A binder for this site has to cover a greasy patch while satisfying the charges around it. The target, a phage-related baseplate assembly protein from Xanthomonas, presents valines and leucines on a helix and a neighboring strand, bordered by acidic side chains and arginine-bearing loops. Covering those polar groups costs them water, so they need suitable partners in return.

Target sequence: MLVTVQSRKGDGTAPQELLDEVAAVLTDADVRPLTDEVAVQSAQIVPYAIRGRVYTYAGPDSAVVMREALRSLQAYLDEAHRIGRDVPESAIKAKLFADGVQRVELESPAVDIRISRTQAAYCTAIDIVHAGIDE

Starting binder, a helical minibinder of 82 residues: SEYEALARKKALRILGLPENQEFTPSVIEEFKKYVEKNKKNPEKRKKLLRLFRVMKFIYEDPEYKELYDRISEAEKIAKSDD

This is the structural model for those sequences.
């Protein structure tokens, strides 16, 4: 049985110390063992960066709109930092579409981030600019 | 995640509780009782400390603060000589 571990710290890479502790817990024979054989590994981290532009409708509150768009995106990225969770380009766009956003132009990622059951995606940078007002 | 579910099942098995039951604060209170009964056995103490270190990694998150704090209390009991 192959067990994949994601750390809650950093980019999610599990240090060897954590892997050893998990393996020891799972293979302890003094209490009825969970399985006969266990191999334990760190999640493989797939880094990506977000770059793009957001356009807002005319109005006095564009700074508030941008702040909410970025808050919404960050919440999604934190939730998506999990083993086996794809990061579709369309989901990133959707999270940037806060009230008051007219258009989103996403330059990166250009394709979906496809994640296996032994991997987790990690966003290393967000470069989203308020490119102006559009109608 | 997969390893978190396996570690929880192991913990519940140690207590003789249903392995599919939710891992609640009351489960940790049962662990404290188990620790008090078993910490004088050096091998059980070592294994309990290892288990609590893994459980702390699982629950080291503000969302799980109550569980984390109770696991830390159980760990302190396991380290204590009385």
């Amino acid at each position: 049985m192959l067990v994949t571990v994601q750390s809650r710290k950093g980019d999610g890479t599990a240090p060897q110390e954590l892997l050893d502790e998990v393996a020891a817990v799972l293979t302890d024979a003094d209490v009825r063992p969970l399985t006969d054989e266990v191999a334990v590994q760190s999640a493989q981290i797939v880094p990506y960066a977000i770059r793009g532009r957001v356009y807002t409708y005319a109005g006095p509150d564009s700074a508030v709109v941008m702040r909410e768009a970025l808050r919404s995106l960050q919440a999604y990225l934190d939730e998506a930092h999990r083993i086996g969770r794809d990061v579709p380009e369309s989901a990133i766009k959707a999270k940037l579409f806060a009230d008051g956003v007219q258009r989103v132009e996403l330059e990166s990622p250009a394709v979906d981030i496809r994640i296996s059951r032994t991997q987790a995606a990690y966003c290393t940078a967000i470069d989203i600019v308020h490119a102006g007002i559009d109608e | 995640s997969e390893y978190e579910a396996l570690a929880r099942k192991k913990a519940l098995r140690i207590l003789g509780l249903p392995e599919n039951q939710e891992f609640t604060p009351s489960v940790i209170e049962e662990f404290k009782k188990y620790v008090e009964k078993n910490k004088k056995n050096p091998e059980k103490r070592k294994k309990l400390l290892r288990l609590f270190r893994v459980m702390k990694f699982i629950y080291e998150d503000p969302e799980y603060k109550e569980l984390y704090d109770r696991i830390s209390e159980a760990e302190k009991i396991a380290k204590s000589d009385d």

All structures and outcomes here are model predictions, not experimental results. Each mutant is made from the running best, initially the starting binder, and compared with it.

## Mutant 1: Y3E/K79E

Built from the starting binder, Y3E/K79E is predicted to be the weaker binder. Binder Tyr3, in helix 1, rests against target Val5 and Val22, while Lys79, in helix 4, makes no lasting contact. The mutant cannot be placed reliably, so its new contacts are unknown.

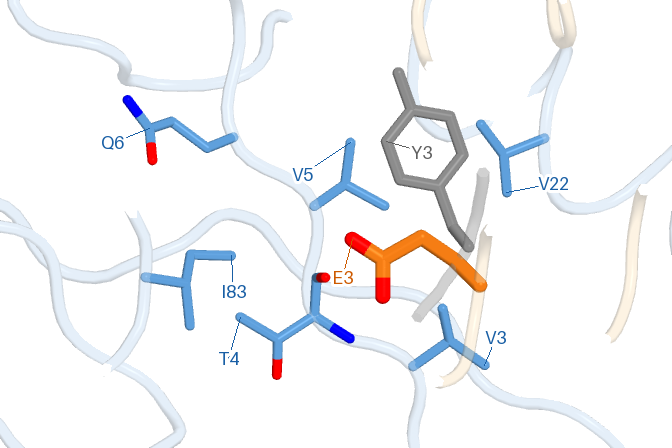
Y3E near target Val5 and Val22, with the old side chain in gray, the new one in orange and target residues in blue. Here and below, any dashes link polar atoms that lie close in one sampled model; a bond that most other predictions lack is treated as absent in the text.

## Mutant 2: Y3E

Y3E alone likely gives a poorer binder than the running best. Again no dependable pose emerges, so K79E is not needed for a loss. In this background, trading a ring for a charge beside two target valines appears costly.

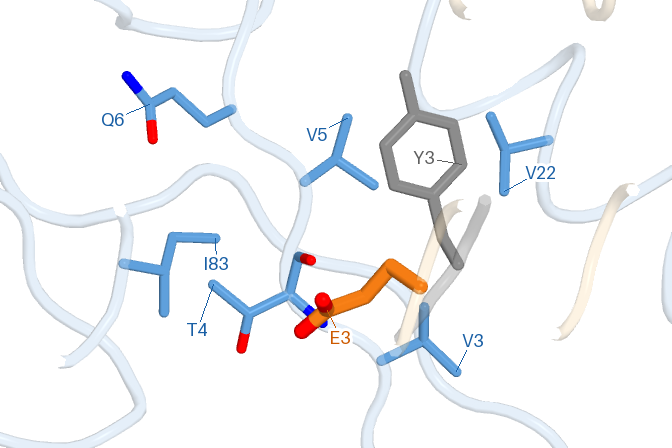
Y3E laid onto the earlier design's pose, near target Val5 and Val22.

## Mutant 3: E4D

The binding prediction for E4D is a loss. Binder Glu4, in helix 1, forms a salt bridge with target Arg8. Aspartate keeps the charge but is one methylene shorter and may not reach, though the pose is too uncertain to tell.

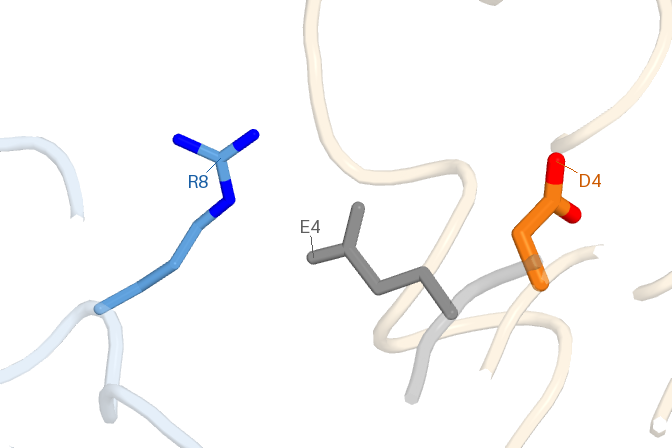
E4D beside target Arg8.

## Mutant 4: K10M/F57M

The binder bearing K10M/F57M is expected to engage the target less tightly. Binder Lys10, in helix 1, lies against target Val25 and hydrogen-bonds to the backbone of Asp28 and Val31. Binder Phe57, in helix 3, touches target Leu18. Methionine cannot supply lysine's hydrogen bonds, but with two replacements and no settled pose, the cause stays open.

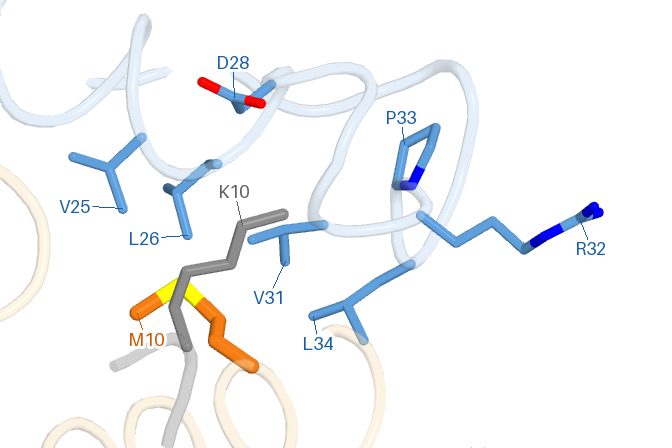
K10M among target Val25, Asp28 and Val31.

## Mutant 5: V54T/F57M

What V54T/F57M produces in the model is weaker binding, with no clear placement. Binder Val54, in helix 3, nestles against target Glu21, Val22 and Val25. Threonine would put a hydroxyl into that largely greasy contact, but F57M, shared with the previous mutant, could equally be responsible.

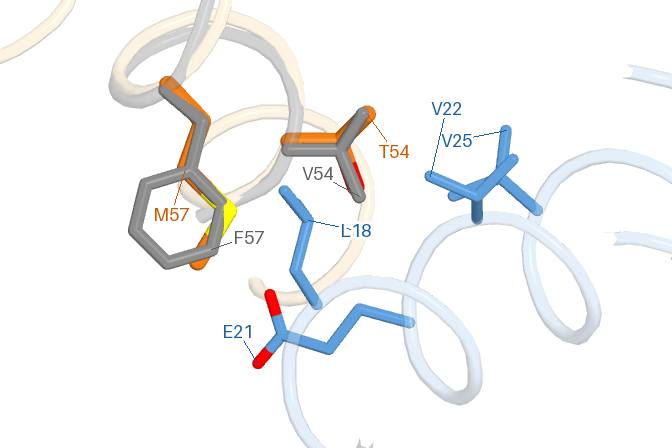
V54T/F57M facing target Leu18, Glu21, Val22 and Val25.

## Mutant 6: F57H

Taken alone, F57H is predicted to bind far more tightly, and it becomes the running best. Binder His57 touches target Leu18 just as phenylalanine does, while binder Arg50 stops packing against target Glu21. These contacts do not explain the gain. A smaller, more polar ring may suit this edge of the patch.

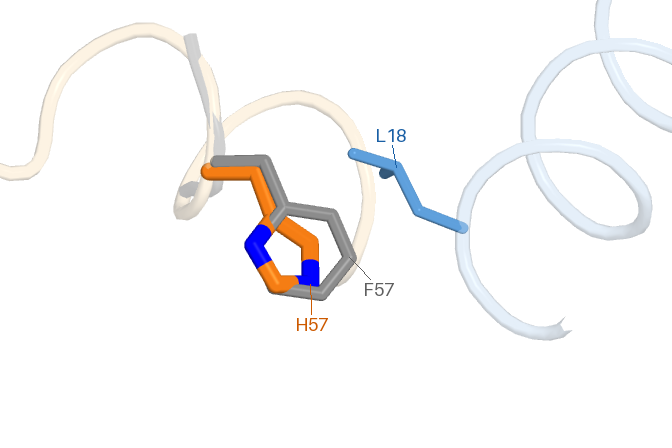
F57H beside target Leu18.

## Mutant 7: Y3E/F52L

Built on the His57 design, Y3E/F52L is computed to be much the weaker binder. Binder Glu3 retains tyrosine's contacts with target Val5 and Val22, and position 52, in helix 3, has no stable target contact with either side chain. The backbone of binder His57 gains a hydrogen bond to target Arg8, while binder Lys10 loses its packing against target Asp28. Such modest shifts leave the size of the loss unexplained.

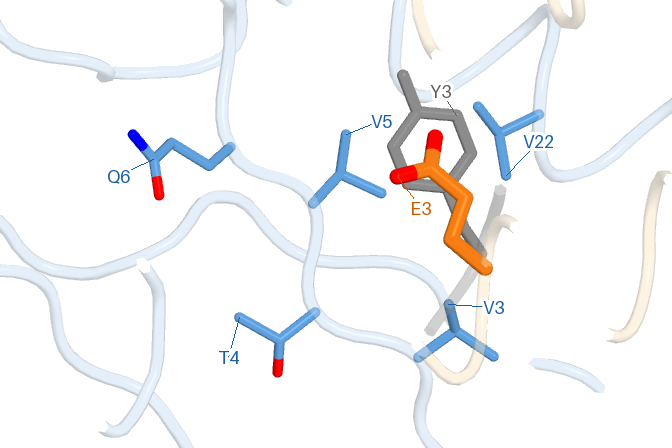
Y3E near target Val3, Val5 and Val22.

## Mutant 8: Y3E/E60D

Y3E/E60D likely makes a better binder, and both replacements are carried forward. Binder Glu3 touches target Val3 as well as Val5 and Val22. In the loop after helix 3, binder Glu60 pairs with target Lys9, whereas Asp60 lies against target Arg8 and hydrogen-bonds to it through its own backbone. Binder His57 also gains a backbone bond to Arg8, binder Asp61 a salt bridge with target Arg82, and binder Lys10 a contact with target Leu26.

Since the other Y3E mutants fare worse, it is tempting to credit the shorter acid with reseating the loop. E60D is never tested alone, however, so the gain belongs to the pair.

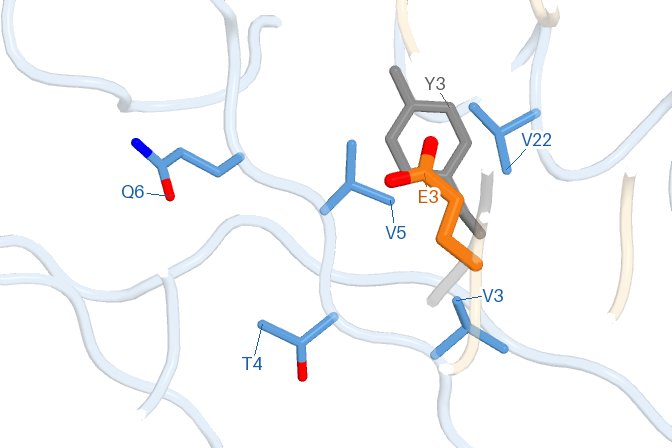
Y3E alongside target Val3, Val5 and Val22.

## Mutant 9: H57F

The predicted result of H57F is a large loss. Binder His57 touches target Leu18 and bonds through its backbone to Arg8, and restoring phenylalanine leaves no trustworthy pose. The preference for histidine thus holds in a second background.

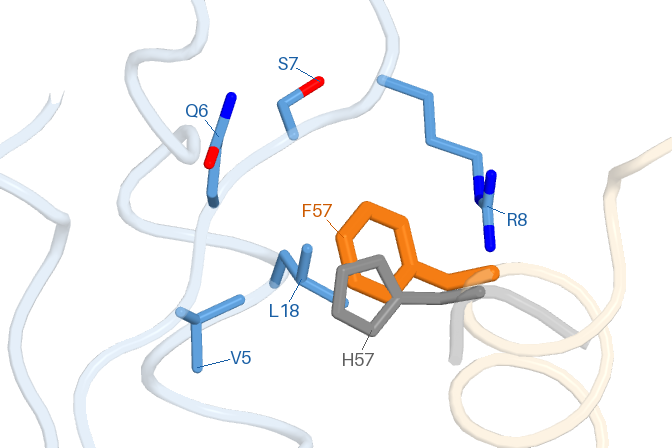
H57F near target Arg8 and Leu18.

## Mutant 10: R13K/I58L

With R13K/I58L, the binder is modelled as engaging the target far less tightly, and its placement is unresolved. Binder Arg13, in helix 1, hydrogen-bonds to the backbone of target Arg32 and Pro33 and packs against Arg32 and Leu34. Binder Ile58, in helix 3, makes a backbone bond to target Arg8. Both replacements look conservative, but lysine lacks arginine's spread of donors and leucine branches differently. Either could matter.

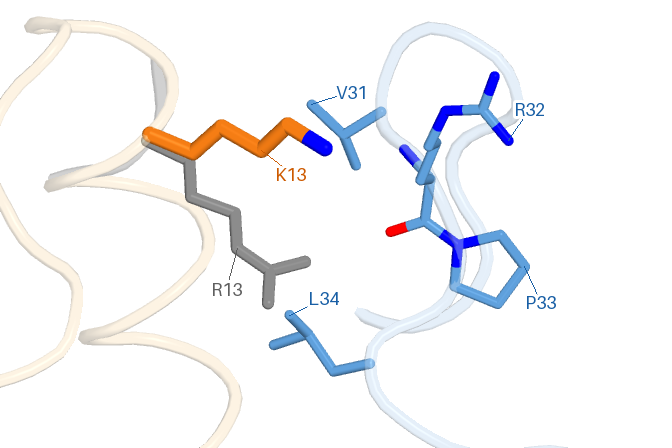
R13K against target Val31, Arg32, Pro33 and Leu34.

## Mutant 11: R13L

R13L produces much weaker predicted binding. Binder Leu13 touches only target Val31, giving up arginine's packing and both backbone hydrogen bonds. The replacement removes a positive charge close to target Arg32, but the lost contacts apparently outweigh any relief from repulsion.

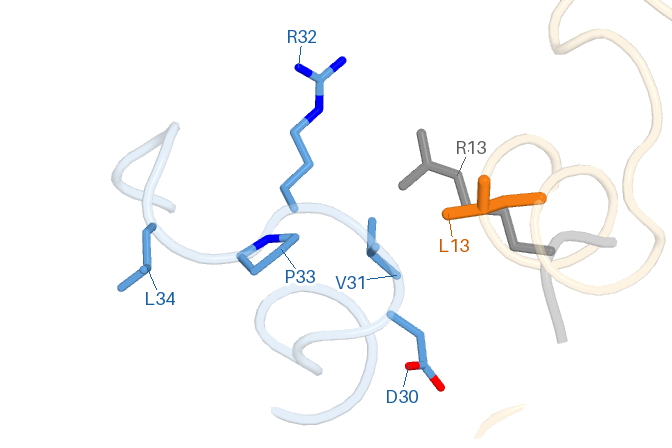
L13, introduced by R13L, beside target Val31, Arg32 and Pro33.

## Mutant 12: E2Q

On its own, E2Q is expected to bind about as tightly as the running best, which stays unchanged. Binder Glu2, at the start of helix 1, only grazes target Met1 and Leu2, and Gln2 rests on target Val3. The charge here seems to matter little.

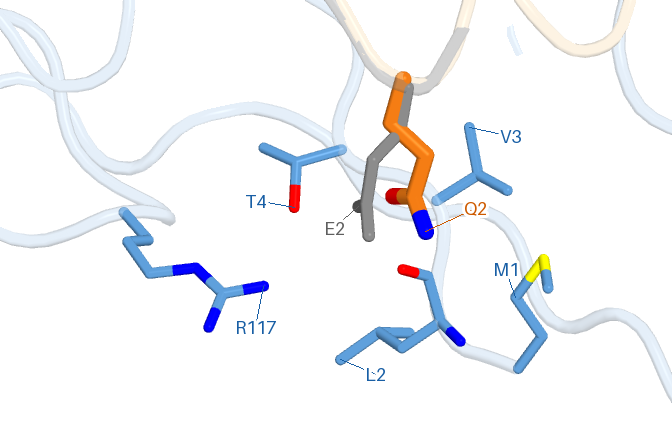
E2Q near target Met1, Leu2 and Val3.

## Mutant 13: D60V

Made from the running best, D60V is predicted to be a far weaker binder, with no reliable pose. Binder Asp60 bonds to target Arg8 through its backbone, which valine could do in principle. A branched, uncharged side chain may distort the loop or forfeit its attraction to the arginine.

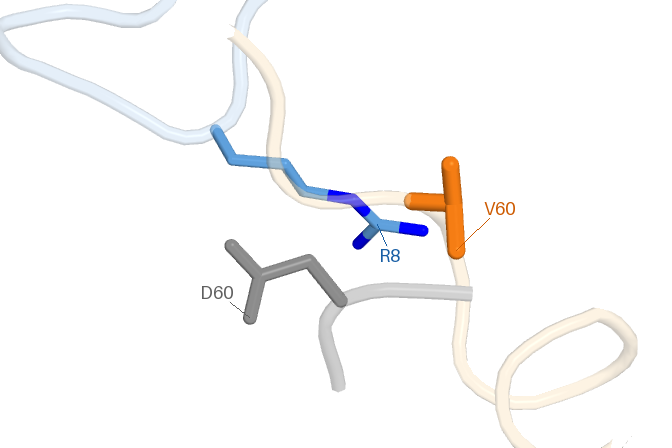
D60V laid onto the earlier design's pose, beside target Arg8.

## Mutant 14: H57Q

H57Q likely gives a much poorer binder. The model can no longer place it, leaving the fate of binder His57's contacts with target Leu18 and Arg8 unknown. Glutamine is polar and phenylalanine aromatic, yet neither matches histidine, suggesting that the position favors a compact ring with polar atoms.

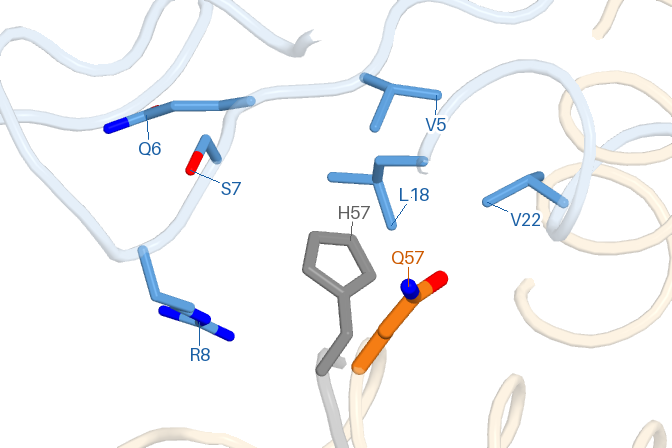
H57Q laid onto the earlier design's pose, near target Arg8, Leu18 and Val22.

## Mutant 15: R50K/I58V

The computed verdict on R50K/I58V is a large loss, with an uncertain pose. Binder Arg50, in helix 3, forms a salt bridge with target Glu21 and lies across Ala24 and Val25. Lysine keeps the charge without the flat guanidinium group, while valine trims binder Ile58, whose backbone bonds to target Arg8. Their effects cannot be separated.

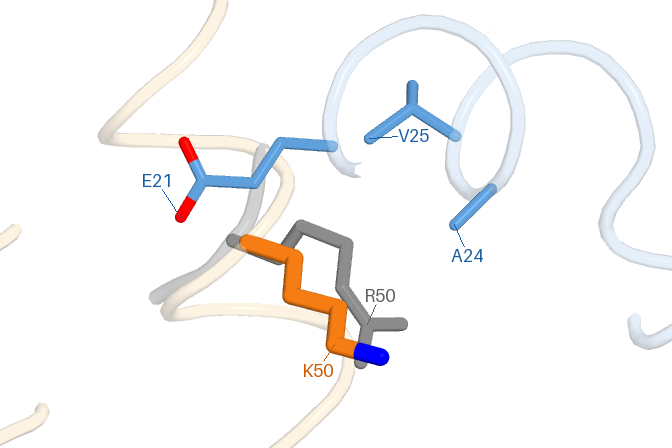
R50K facing target Glu21, Ala24 and Val25.

## Mutant 16: E19W

The binder carrying E19W is predicted to hold the target far less tightly. Binder Glu19, in the loop after helix 1, forms a salt bridge with target Arg32. Tryptophan removes that charge and adds bulk, either of which could explain why no convincing pose is found.

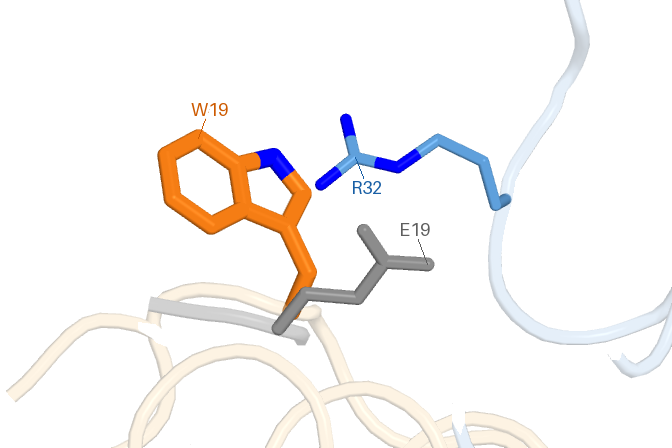
E19W beside target Arg32.

## Mutant 17: A7I

A7I yields tighter predicted binding and becomes the running best. Binder Ala7, in helix 1, merely brushes target Leu26, whereas Ile7 packs against both Val25 and Leu26, plausibly filling spare room over the greasy patch. Its neighbors adjust: binder Leu6 and Lys10 lose contact with target Leu26, and binder Glu3 with target Val22. Binder Arg50 regains its packing against target Glu21.

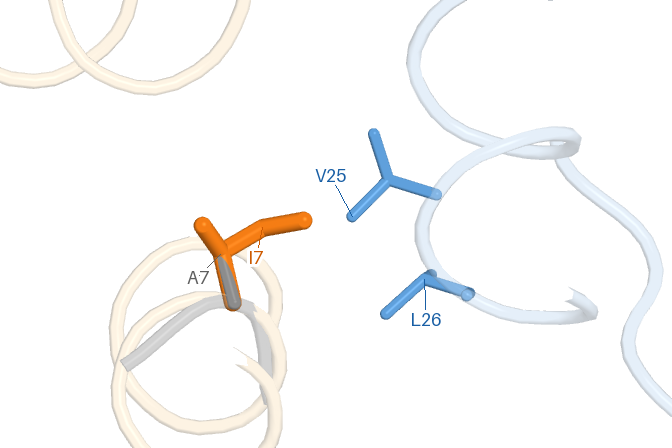
A7I against target Val25 and Leu26.

## Mutant 18: F52L/E63K

In the model, F52L/E63K may well bind as tightly as the running best, and it is not carried forward. Binder position 52 still has no lasting target contact. Binder Glu63, in a loop, has none either, but Lys63 comes close to the like charge of target Arg82, at no evident net cost. Binder Leu6 regains contact with target Leu26, while binder Arg50 loses its packing against target Glu21.

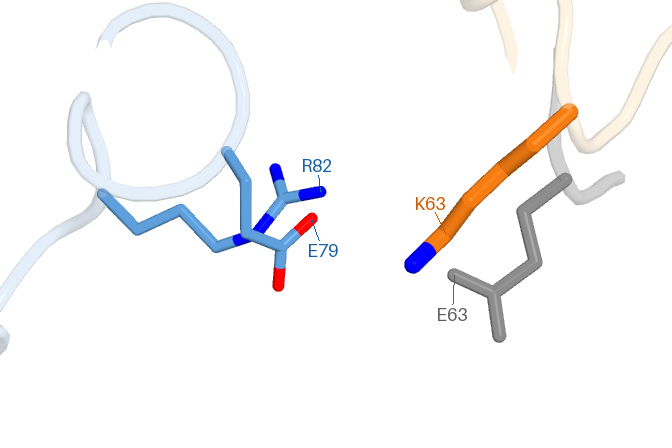
E63K near target Glu79 and Arg82.

## The resulting design

The best design overall is mutant 17, carrying Y3E/A7I/F57H/E60D. It has a confidently modelled interface and is predicted to bind far better than the starting binder.

Final sequence: SEEEALIRKKALRILGLPENQEFTPSVIEEFKKYVEKNKKNPEKRKKLLRLFRVMKHIYDDPEYKELYDRISEAEKIAKSDD

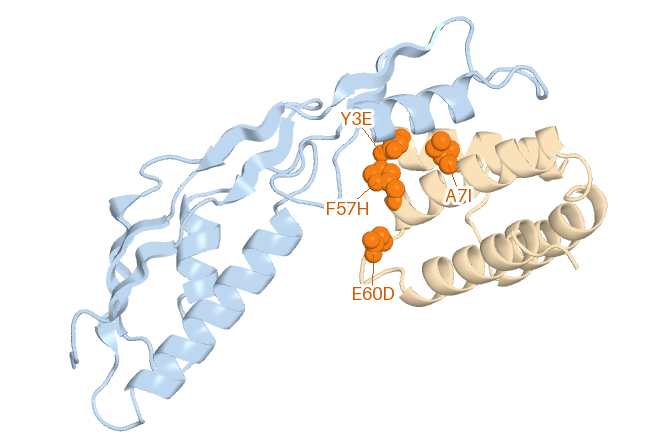
The final complex, with the target in pale blue, the binder in pale orange and the side chains changed by Y3E/A7I/F57H/E60D as orange spheres.

The predictions favor nonpolar cover at the center of the site, with binder Ile7 over target Val25 and Leu26, supported by Leu6 and Val54. Beside target Leu18, they favor histidine at binder position 57 over phenylalanine or glutamine.

Around that center, the favored design supplies polar partners. Binder Lys10 and Arg13 hydrogen-bond to the backbone of the target loop running from Asp28 to Pro33. Binder Lys47 meets target Asp28 and Asp30, and binder Arg50 and Arg53 meet target Glu21. Binder Glu19 pairs with target Arg32, while the backbone of binder His57, Ile58 and Asp60, together with the charge of Asp61, holds target Arg8. Several of these roles rest on modelled contacts without an isolating mutant.

The predictions argue against hydrophobic replacements at binder positions 13, 19 and 60, and against shortening Glu4, at least in the starting design. They favor Glu3 only in company with Asp60, so that pair is best kept together.